Side-chain swaps in a nanobody against a GIY-YIG nuclease family protein

The target is a GIY-YIG nuclease family protein from Actinomycetes: MTATLPTGPILTVGRLGSLPGAAGRYFHQSLFEAIPWSRRWIFDDADIVTAIYLISDSQDRLRWLGQVNRNDGLPGRLAQHHTSPTKRAVFAKIRILHLADWTPPEAIDTIEGRCADLLQIRQSMRPRVWPSASAWPELVV

The starting nanobody, numbered sequentially rather than by an antibody scheme, is: DVQLQASGGGSVQAGGSLRLSCVASQNISRFLAMGWYRQVPGSQRERVALILLDLIRPAGSVEGRFTISRDNAKNSIYLQMNNLKPEDSAVYYCRATSDPSYWGQGTQVTVSS

Predicted starting complex, target first:
């Protein structure tokens, strides 16, 4: 029996406000007014294919930090999460850091890693592992 | 229960402009997403532009030419269409996204070459 899905920090205005800078030159827009998990179907027509997304529980504690790239886009990734009973039990809200549509995959990885560093979750949300952000100054700024 | 009234369609020469309007019977701020879709006979409706909270997502075929906007005070959304092409000819529908969605009746846009 594995442990329950890790719980991260509360997504305060201050924590969320630090994340657009992680996108650097690839920043397009933040959608940080939370969208209920029950309404995730609203993304089906939005064509979000390059983004960092944050999923929180009903108390705004971070439960998942992830990315999308051009293969499935956001609807496909959210549908995959929804197949998990463990995730369904806790996932309540979605927030998006939307990146330029042509953001290279290696930059998306690096941005995700930078977000994990800004949120200070690499230790507190183990065993989850996020990409290195070591190339962030060269690839993203 | 929301009623949407689309208007502003018409006939225009290629290169011209039109502005579509969609007026809602109720406060539109309650909808997370609203948008414009278009349909030619025999095809499915396709997204033209969506506004999801503050995020604006035009279809690639109209990016740079069409602009969606919203005016909560007038319970309206708009589609400014510039540099129109014959391929843009269709019935244009506004949508307030819900389950099921509310749809306007449509307004015809016809672009002559």
């Amino acid at each position: 029996m594995t442990a329950t899905l890790p719980t991260g920090p509360i997504l305060t205005v201050g924590r969320l406000g630090s994340l657009p800078g992680a996108a650097g030159r690839y920043f397009h827009q933040s959608l940080f007014e939370a969208i209920p998990w029950s309404r995730r179907w609203i993304f089906d027509d939005a064509d979000i294919v390059t983004a960092i997304y944050l999923i929180s529980d009903s108390q705004d504690r971070l439960r998942w930090l992830g990315q999308v790239n051009r293969n499935d886009g956001l609807p496909g990734r959210l549908a995959q999460h929804h197949t998990s009973p463990t995730k369904r039990a806790v996932f309540a809200k979605i927030r998006i850091l939307h990146l330029a549509d042509w953001t290279p995959p290696e930059a998306i990885d690096t941005i995700e890693g930078r977000c994990a560093d800004l949120l200070q979750i690499r230790q507190s949300m183990r065993p989850r592992v996020w990409p290195s952000a070591s190339a962030w100054p060269e690839l993203v700024v | 229960d929301v009623q949407l009234q689309a208007s502003g369609g018409g006939s225009v020469q290629a290169g011209g402009s039109l502005r579509l309007s969609c007026v809602a019977s109720q406060n539109i701020s309650r909808f997370l997403a609203m948008g414009w879709y278009r349909q030619v006979p025999g095809s499915q409706r396709e997204r033209v532009a969506l506004i999801l909270l503050d995020l604006i997502r035009p279809a690639g075929s109209v990016e740079g030419r069409f602009t969606i906007s919203r005016d909560n005070a007038k319970n309206s959304i708009y589609l400014q269409m510039n540099n129109l092409k014959p391929e843009d000819s269709a019935v244009y529908y506004c949508r307030a996204t819900s389950d099921p969605s509310y749809w306007g009746q449509g307004t015809q846009v016809t672009v002559s070459s």

All structures here are predicted, and every binding outcome is inferred from them rather than measured.

(1) For the candidate with serine in place of binder Asp54 and leucine in place of Arg57, both in CDR2, predicted binding improves. Asp54 makes a backbone hydrogen bond to target Gln29, whereas serine bonds to target Glu33 and the Ser30 backbone. Leucine gives up arginine's hydrogen bonds, its salt bridges to target Asp47 and Asp101 and its contact with His98, but still rests on Ala46. Binder Leu55 meanwhile exchanges target Ile48 for Ser30 and Leu31. A better fit along this target strand may outweigh the lost charge pairs, though neither swap can be credited alone. Both pass into the current lead.

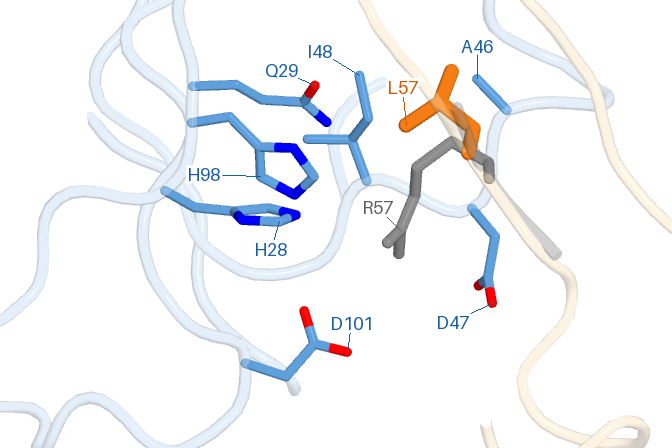
Leucine (orange) in place of binder Arg57 (gray), with target His28, Gln29, Ala46, Asp47, Ile48, His98 and Asp101 in blue. In every panel, a dashed line is a polar contact in that particular model; only those that persist from model to model count as bonds in the text.

(2) With threonine in place of binder Leu57 and leucine in place of Ser98 in CDR3, the expected result is a large loss in affinity. Threonine still meets target Ala46, and Leu98 gains a backbone hydrogen bond to target Arg39. Packing against target Ile42 increases, while binder Leu55 leaves target Ser30. These changes do not explain so large a decline, and neither swap is kept.

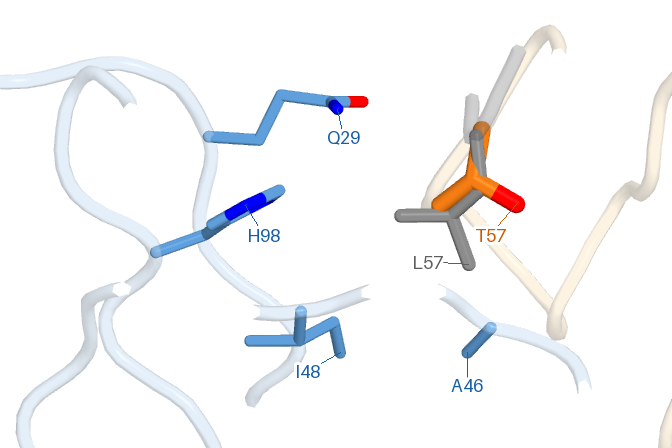
Threonine in place of binder Leu57, with target Gln29, Ala46, Ile48 and His98.

(3) Isoleucine in place of binder Leu52, in CDR2, gives a predicted affinity gain. Leucine lies against a hydrophobic patch formed by target Leu31, Ile35, Ile42 and Phe43. Isoleucine retains only Ile35 and Phe43, and binder Arg47 loses its salt bridge to target Asp47. The contacts alone do not explain the gain, although a side chain branched nearer the backbone may suit the patch's shape better. Ile52 joins the current lead.

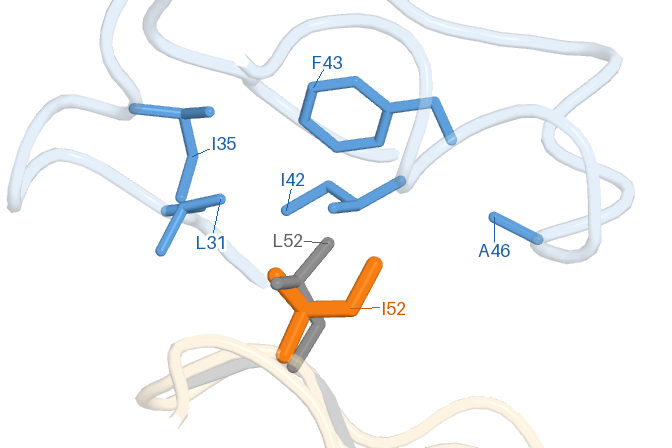
Isoleucine in place of binder Leu52, with target Leu31, Ile35, Ile42, Phe43 and Ala46.

(4) For phenylalanine in place of binder Ile52, predicted binding deteriorates sharply. Isoleucine sits against target Ile35 and Phe43, but the new complex cannot be modelled reliably, so its contacts are unknown. Since phenylalanine is also hydrophobic, the size and rigidity of its ring are the likelier difficulty. Ile52 stays.

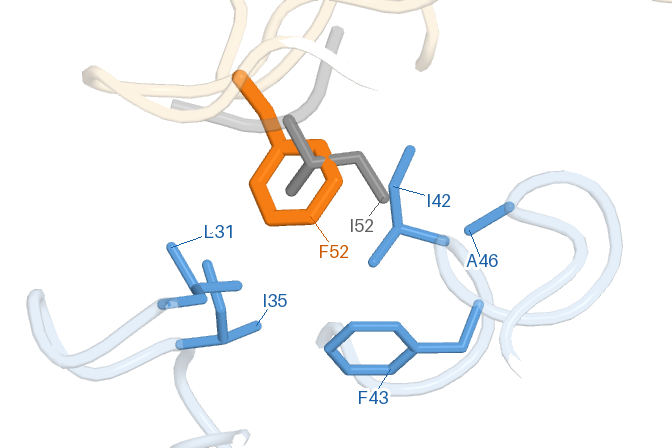
Phenylalanine in place of binder Ile52, with target Leu31, Ile35, Ile42, Phe43 and Ala46.

(5) With isoleucine in place of binder Leu53 and valine in place of Leu57, both in CDR2, the prediction reads as a loss in affinity. Ile53 preserves the contacts with target Leu31, Glu33 and Ile35. The shorter valine, however, only grazes target Ala46 and Ile48, against which leucine packs, and binder Ser54 loses its bond to the target Ser30 backbone. Insufficient reach at position 57 is a plausible cause, and the pair is dropped.

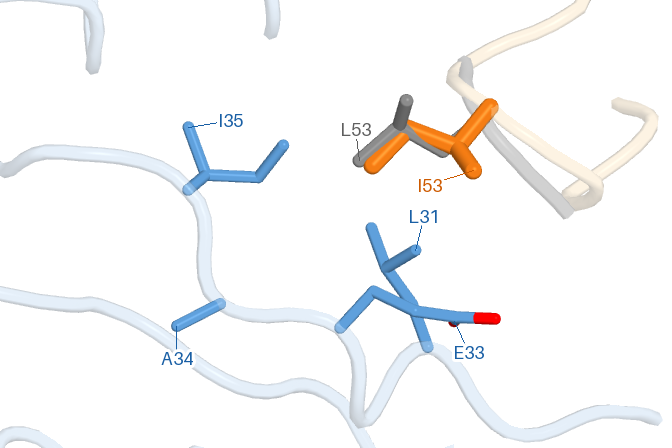
Isoleucine in place of binder Leu53, with target Leu31, Glu33, Ala34 and Ile35.

(6) Serine in place of binder Ile56, in CDR2, gives a predicted affinity loss. The backbone hydrogen bond to target Gln29 survives, but binder Ser54 no longer bonds to target Ser30, and binder Asp99 leaves target Trp41. The isoleucine side chain may therefore matter indirectly, by supporting the shape of its loop, and it is retained.

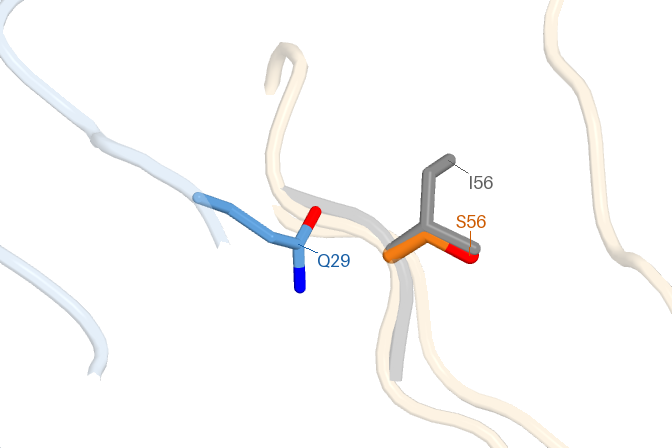
Serine in place of binder Ile56, with target Gln29.

(7) For arginine in place of binder Ile52, modelled binding deteriorates severely. No trustworthy arrangement of the two proteins emerges, so any explanation rests on the earlier structure. There, a long, charged side chain would face target Ile35 and Phe43, which offer little to compensate for the water it must shed. The current lead is unchanged.

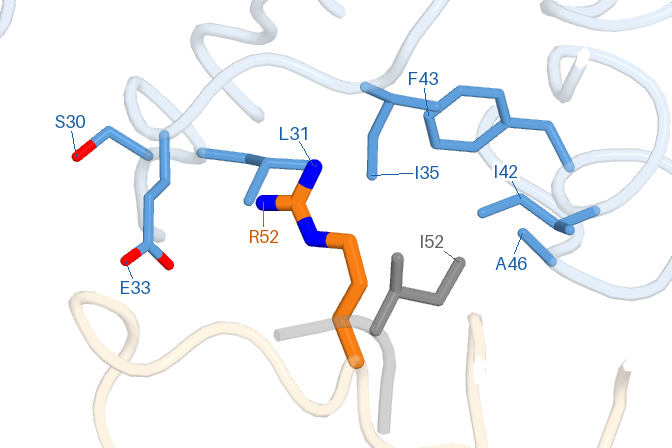
Arginine in place of binder Ile52, laid onto the earlier design's pose, with target Ser30, Leu31, Glu33, Ile35, Ile42, Phe43 and Ala46.

(8) With methionine in place of binder Leu55 in CDR2 and serine in place of Thr97 in CDR3, no real difference in affinity is expected. Methionine keeps target Gln29 and Leu31 and also reaches Ile48, while serine, like threonine, lies against target Trp41. The added contact may be offset by binder Ser54 losing its bond to target Ser30 and binder Asp99 parting from Trp41. Neither swap is carried forward.

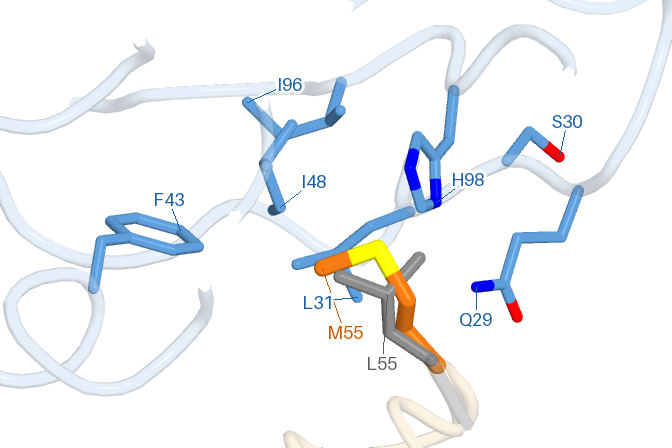
Methionine in place of binder Leu55, with target Gln29, Ser30, Leu31, Phe43, Ile48, Ile96 and His98.

(9) Isoleucine in place of binder Leu53, together with glycine in place of Ser98, leaves predicted affinity about level. Ile53 again covers target Leu31, Glu33 and Ile35, and position 98 only brushes target Trp41 with either residue. The apparent tolerance of Ile53 points to Val57 as the likelier liability in candidate 5. The current lead stands.

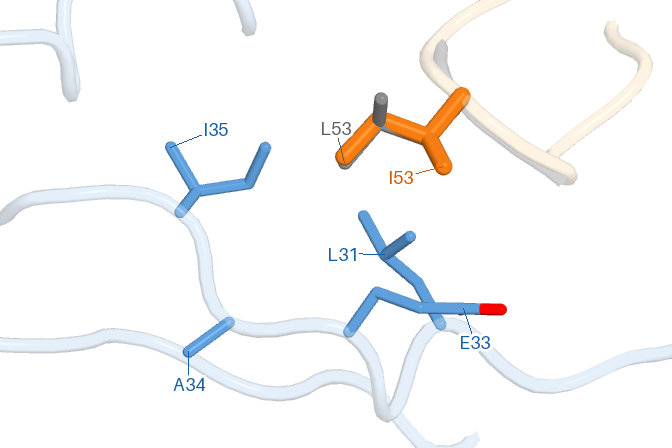
Isoleucine in place of binder Leu53, with target Leu31, Glu33, Ala34 and Ile35.

(10) For glutamine in place of binder Ser98, binding is predicted to persist essentially unchanged. Serine has only marginal contact with target Trp41, and the longer glutamine merely skims that residue and target Arg39. Its amide apparently finds no firm partner at this edge of the interface, and the swap is not adopted.

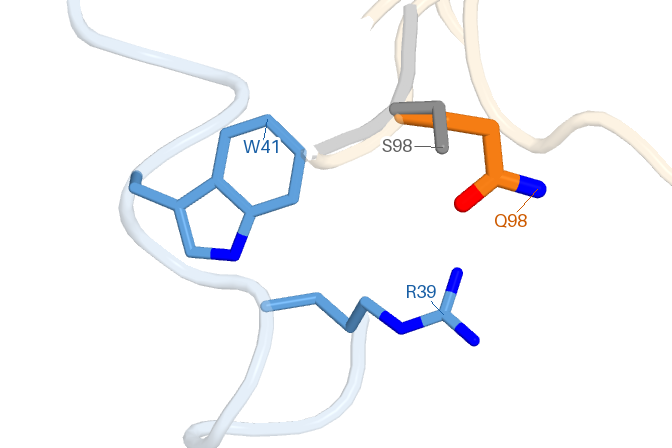
Glutamine in place of binder Ser98, with target Arg39 and Trp41.

(11) With tyrosine in place of binder Leu57 and valine in place of Arg95 in CDR3, the expected result is a large loss in affinity. Tyrosine keeps target Ala46 and Ile48 and adds His98, but valine forfeits arginine's salt bridge to target Asp45 and finds no stable contact. Although binder Arg47 regains its bridge to target Asp47, binder Leu50, Ile52 and Ser54 lose their links to target Ala46, Ile35 and Ser30, respectively. Either the missing charge pair or displacement of CDR2 by the ring could be responsible. Both swaps are discarded.

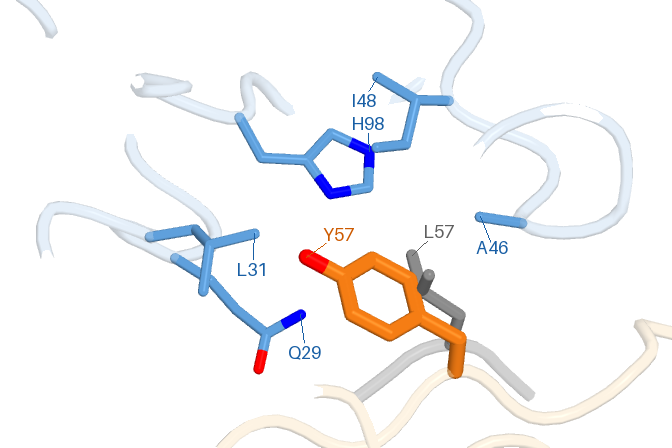
Tyrosine in place of binder Leu57, with target Gln29, Leu31, Ala46, Ile48 and His98.

(12) Glycine in place of binder Ser98, now alone, gives roughly equal predicted affinity. Contact with target Trp41 remains faint, suggesting that the serine side chain contributes little. This also makes it unlikely that glycine masks a substantial effect of Ile53 in candidate 9. Ser98 remains.

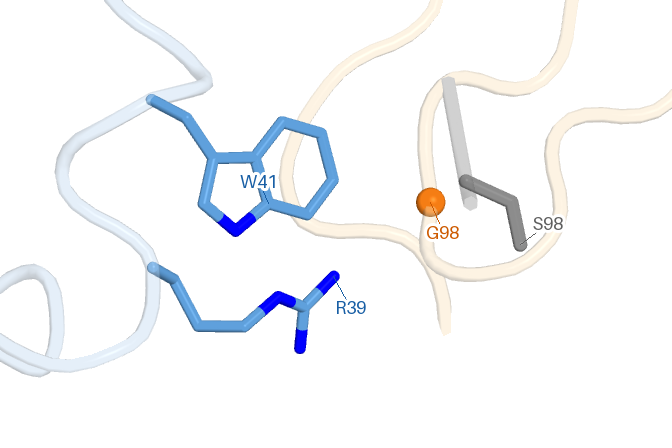
Glycine in place of binder Ser98, with target Arg39 and Trp41.

(13) For isoleucine in place of binder Ser98, computed binding stays much the same. A glancing contact with target Trp41 gives way to one with target Arg39. Binder Asp99 trades its packing against Trp41 for a salt bridge to Arg39, and binder Thr97 reaches target Ile42. These exchanges appear to balance, and the swap is set aside.

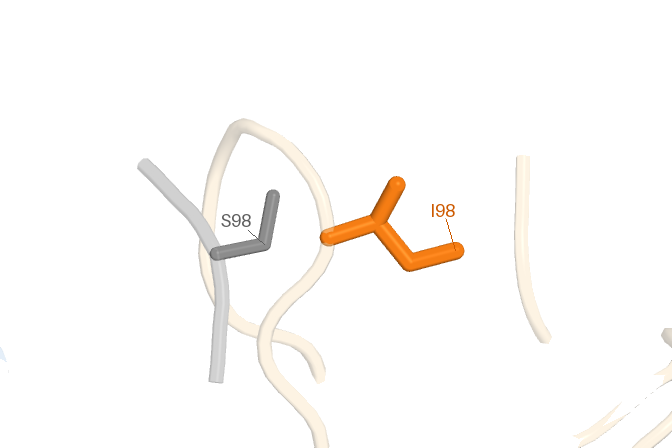
Isoleucine in place of binder Ser98, with the old binder laid onto the new pose and no target residue near enough to draw.

(14) With asparagine in place of binder Leu50 and leucine in place of Ser54, both in CDR2, the prediction points to weaker affinity. Asn50 replaces nonpolar contact with target Ala46 by a hydrogen bond to the target Asp45 backbone. Leu54, lacking a hydroxyl, loses the bond to target Ser30 and scarcely reaches Gln29 and Leu31. The new bond and a restored bridge from binder Arg47 to target Asp47 seem insufficient compensation. The swaps cannot be judged separately, and neither is kept.

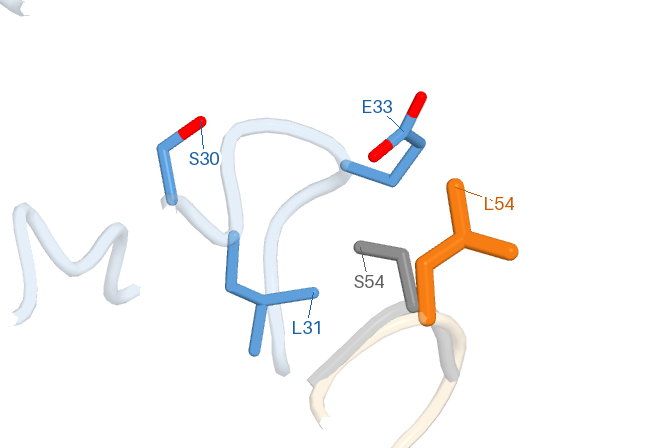
Leucine in place of binder Ser54, with target Ser30, Leu31 and Glu33.

(15) Valine in place of binder Leu32, in CDR1, lowers predicted affinity. Leucine spans target Ile35, Arg39 and Ile42, whereas valine reaches only Ile42, and binder Asp99 also loses target Trp41. Both side chains are aliphatic, so leucine's advantage probably lies in the length needed to touch the target's loop and helix together. Leu32 is retained.

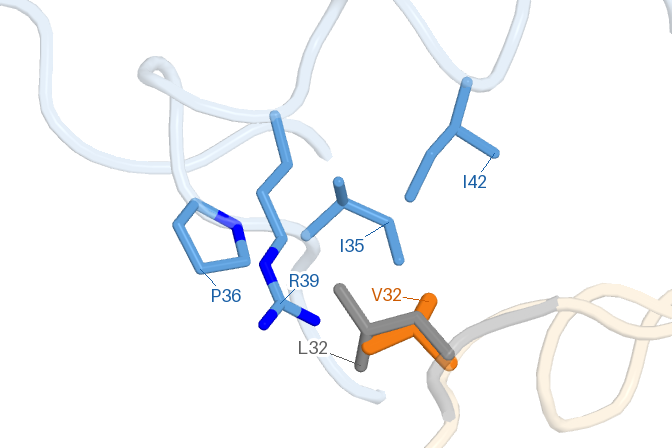
Valine in place of binder Leu32, with target Ile35, Pro36, Arg39 and Ile42.

(16) For serine in place of binder Thr97 and glutamate in place of Pro100, both in CDR3, predicted binding improves. Ser97 keeps target Trp41 and adds Ile42, while Glu100 lightly touches Trp41, where proline has no consistent contact. Binder Asp99 leaves Trp41, but binder Ser98 gains a backbone hydrogen bond to target Arg39, and binder Arg47 again pairs with target Asp47. Removing proline's backbone constraint may let the loop settle against the target helix, although neither swap is tested alone. Both enter the current lead.

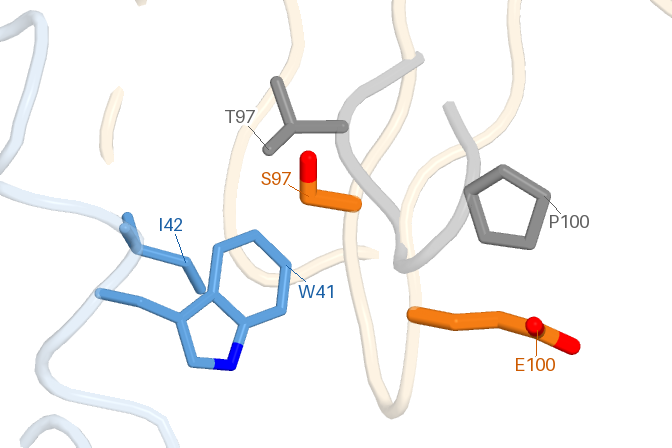
Serine in place of binder Thr97 and glutamate in place of Pro100, with target Trp41 and Ile42.

(17) With glutamine in place of binder Glu100, no real change in affinity is expected. The two residues are similar in size, and each makes only slight contact with target Trp41. The negative charge is thus unlikely to account for the preceding gain. The current lead keeps Glu100.

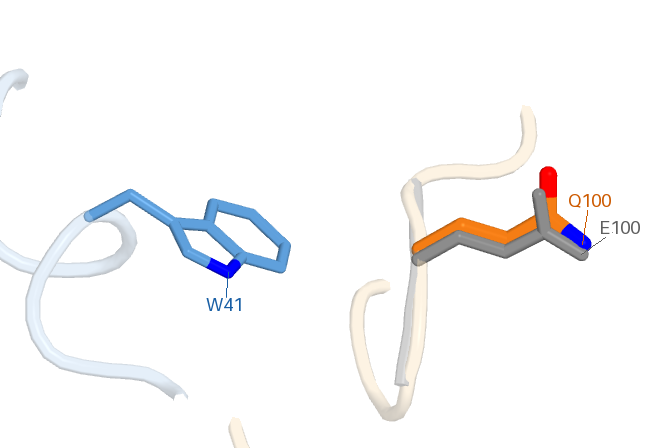
Glutamine in place of binder Glu100, with target Trp41.

(18) Valine in place of binder Ile52, together with glutamine in place of Leu55, gives a large predicted affinity loss. Valine holds target Ile35 and Ile42 but loses Phe43. Glutamine stays on target Leu31 but leaves Gln29 and Ser30, bonding instead to the backbone of target Phe32 and Glu33. The nanobody shifts, bringing its Pro58 against target Asp47 and His98, while its Leu32, Tyr37 and Leu50 lose packing against target Ile35, Asp45 and Ala46, respectively. New polar bonds apparently cannot repay this disruption, which either swap might cause. Neither is adopted.

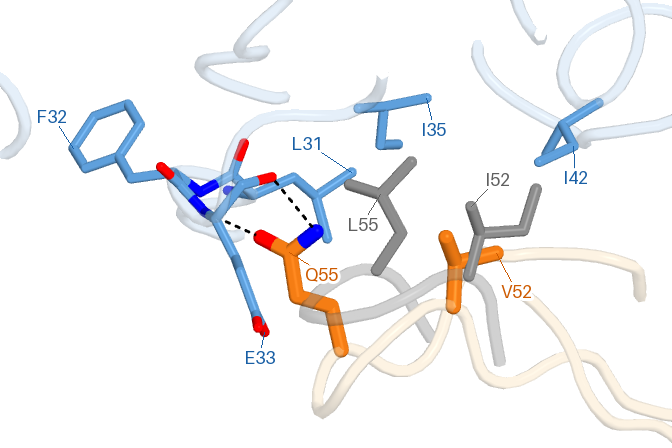
Glutamine in place of binder Leu55 and valine in place of Ile52, with the old binder laid onto the new pose beside target Leu31, Phe32, Glu33, Ile35 and Ile42.

The best design overall is candidate 16, which carries Ile52, Ser54, Leu57, Ser97 and Glu100. Its interface is modelled with confidence, and it is predicted to bind far better than the starting nanobody. Its sequence is: DVQLQASGGGSVQAGGSLRLSCVASQNISRFLAMGWYRQVPGSQRERVALIILSLILPAGSVEGRFTISRDNAKNSIYLQMNNLKPEDSAVYYCRASSDESYWGQGTQVTVSS

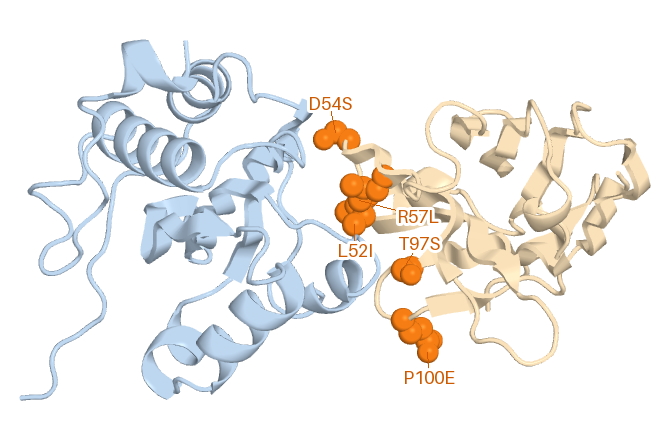
The whole final complex, with the target pale blue, the binder pale orange and side chains that differ from the start as orange spheres.

The predictions favor a binder that covers the target's hydrophobic patch of Leu31, Ile35, Ile42 and Phe43 with closely sized aliphatic side chains: leucine at binder position 32, isoleucine at 52, leucine or isoleucine at 53, and leucine or perhaps methionine at 55. Binder Ser54 and the backbone of Ile56 supply hydrogen bonds to the target strand at Ser30 and Gln29, while binder Leu50 and Leu57 cover target Ala46. Binder Tyr37, Arg47 and Arg95 provide polar partners for target Asp45, with Arg47 also pairing with Asp47. Near target Trp41, the favored CDR3 combines Ser97 with glutamate or glutamine at 100, and position 98 accepts several side chains without benefit.

The predictions disfavor phenylalanine or arginine at binder position 52, a shorter side chain at 32 and serine at 56. With less certainty, because the swaps come in pairs, they also disfavor valine at 52, valine, threonine or tyrosine at 57, polar residues at 50 or 55, leucine at 54 and removal of Arg95. Across these candidates, predicted affinity appears to depend more on side chains that fit this surface than on added contacts.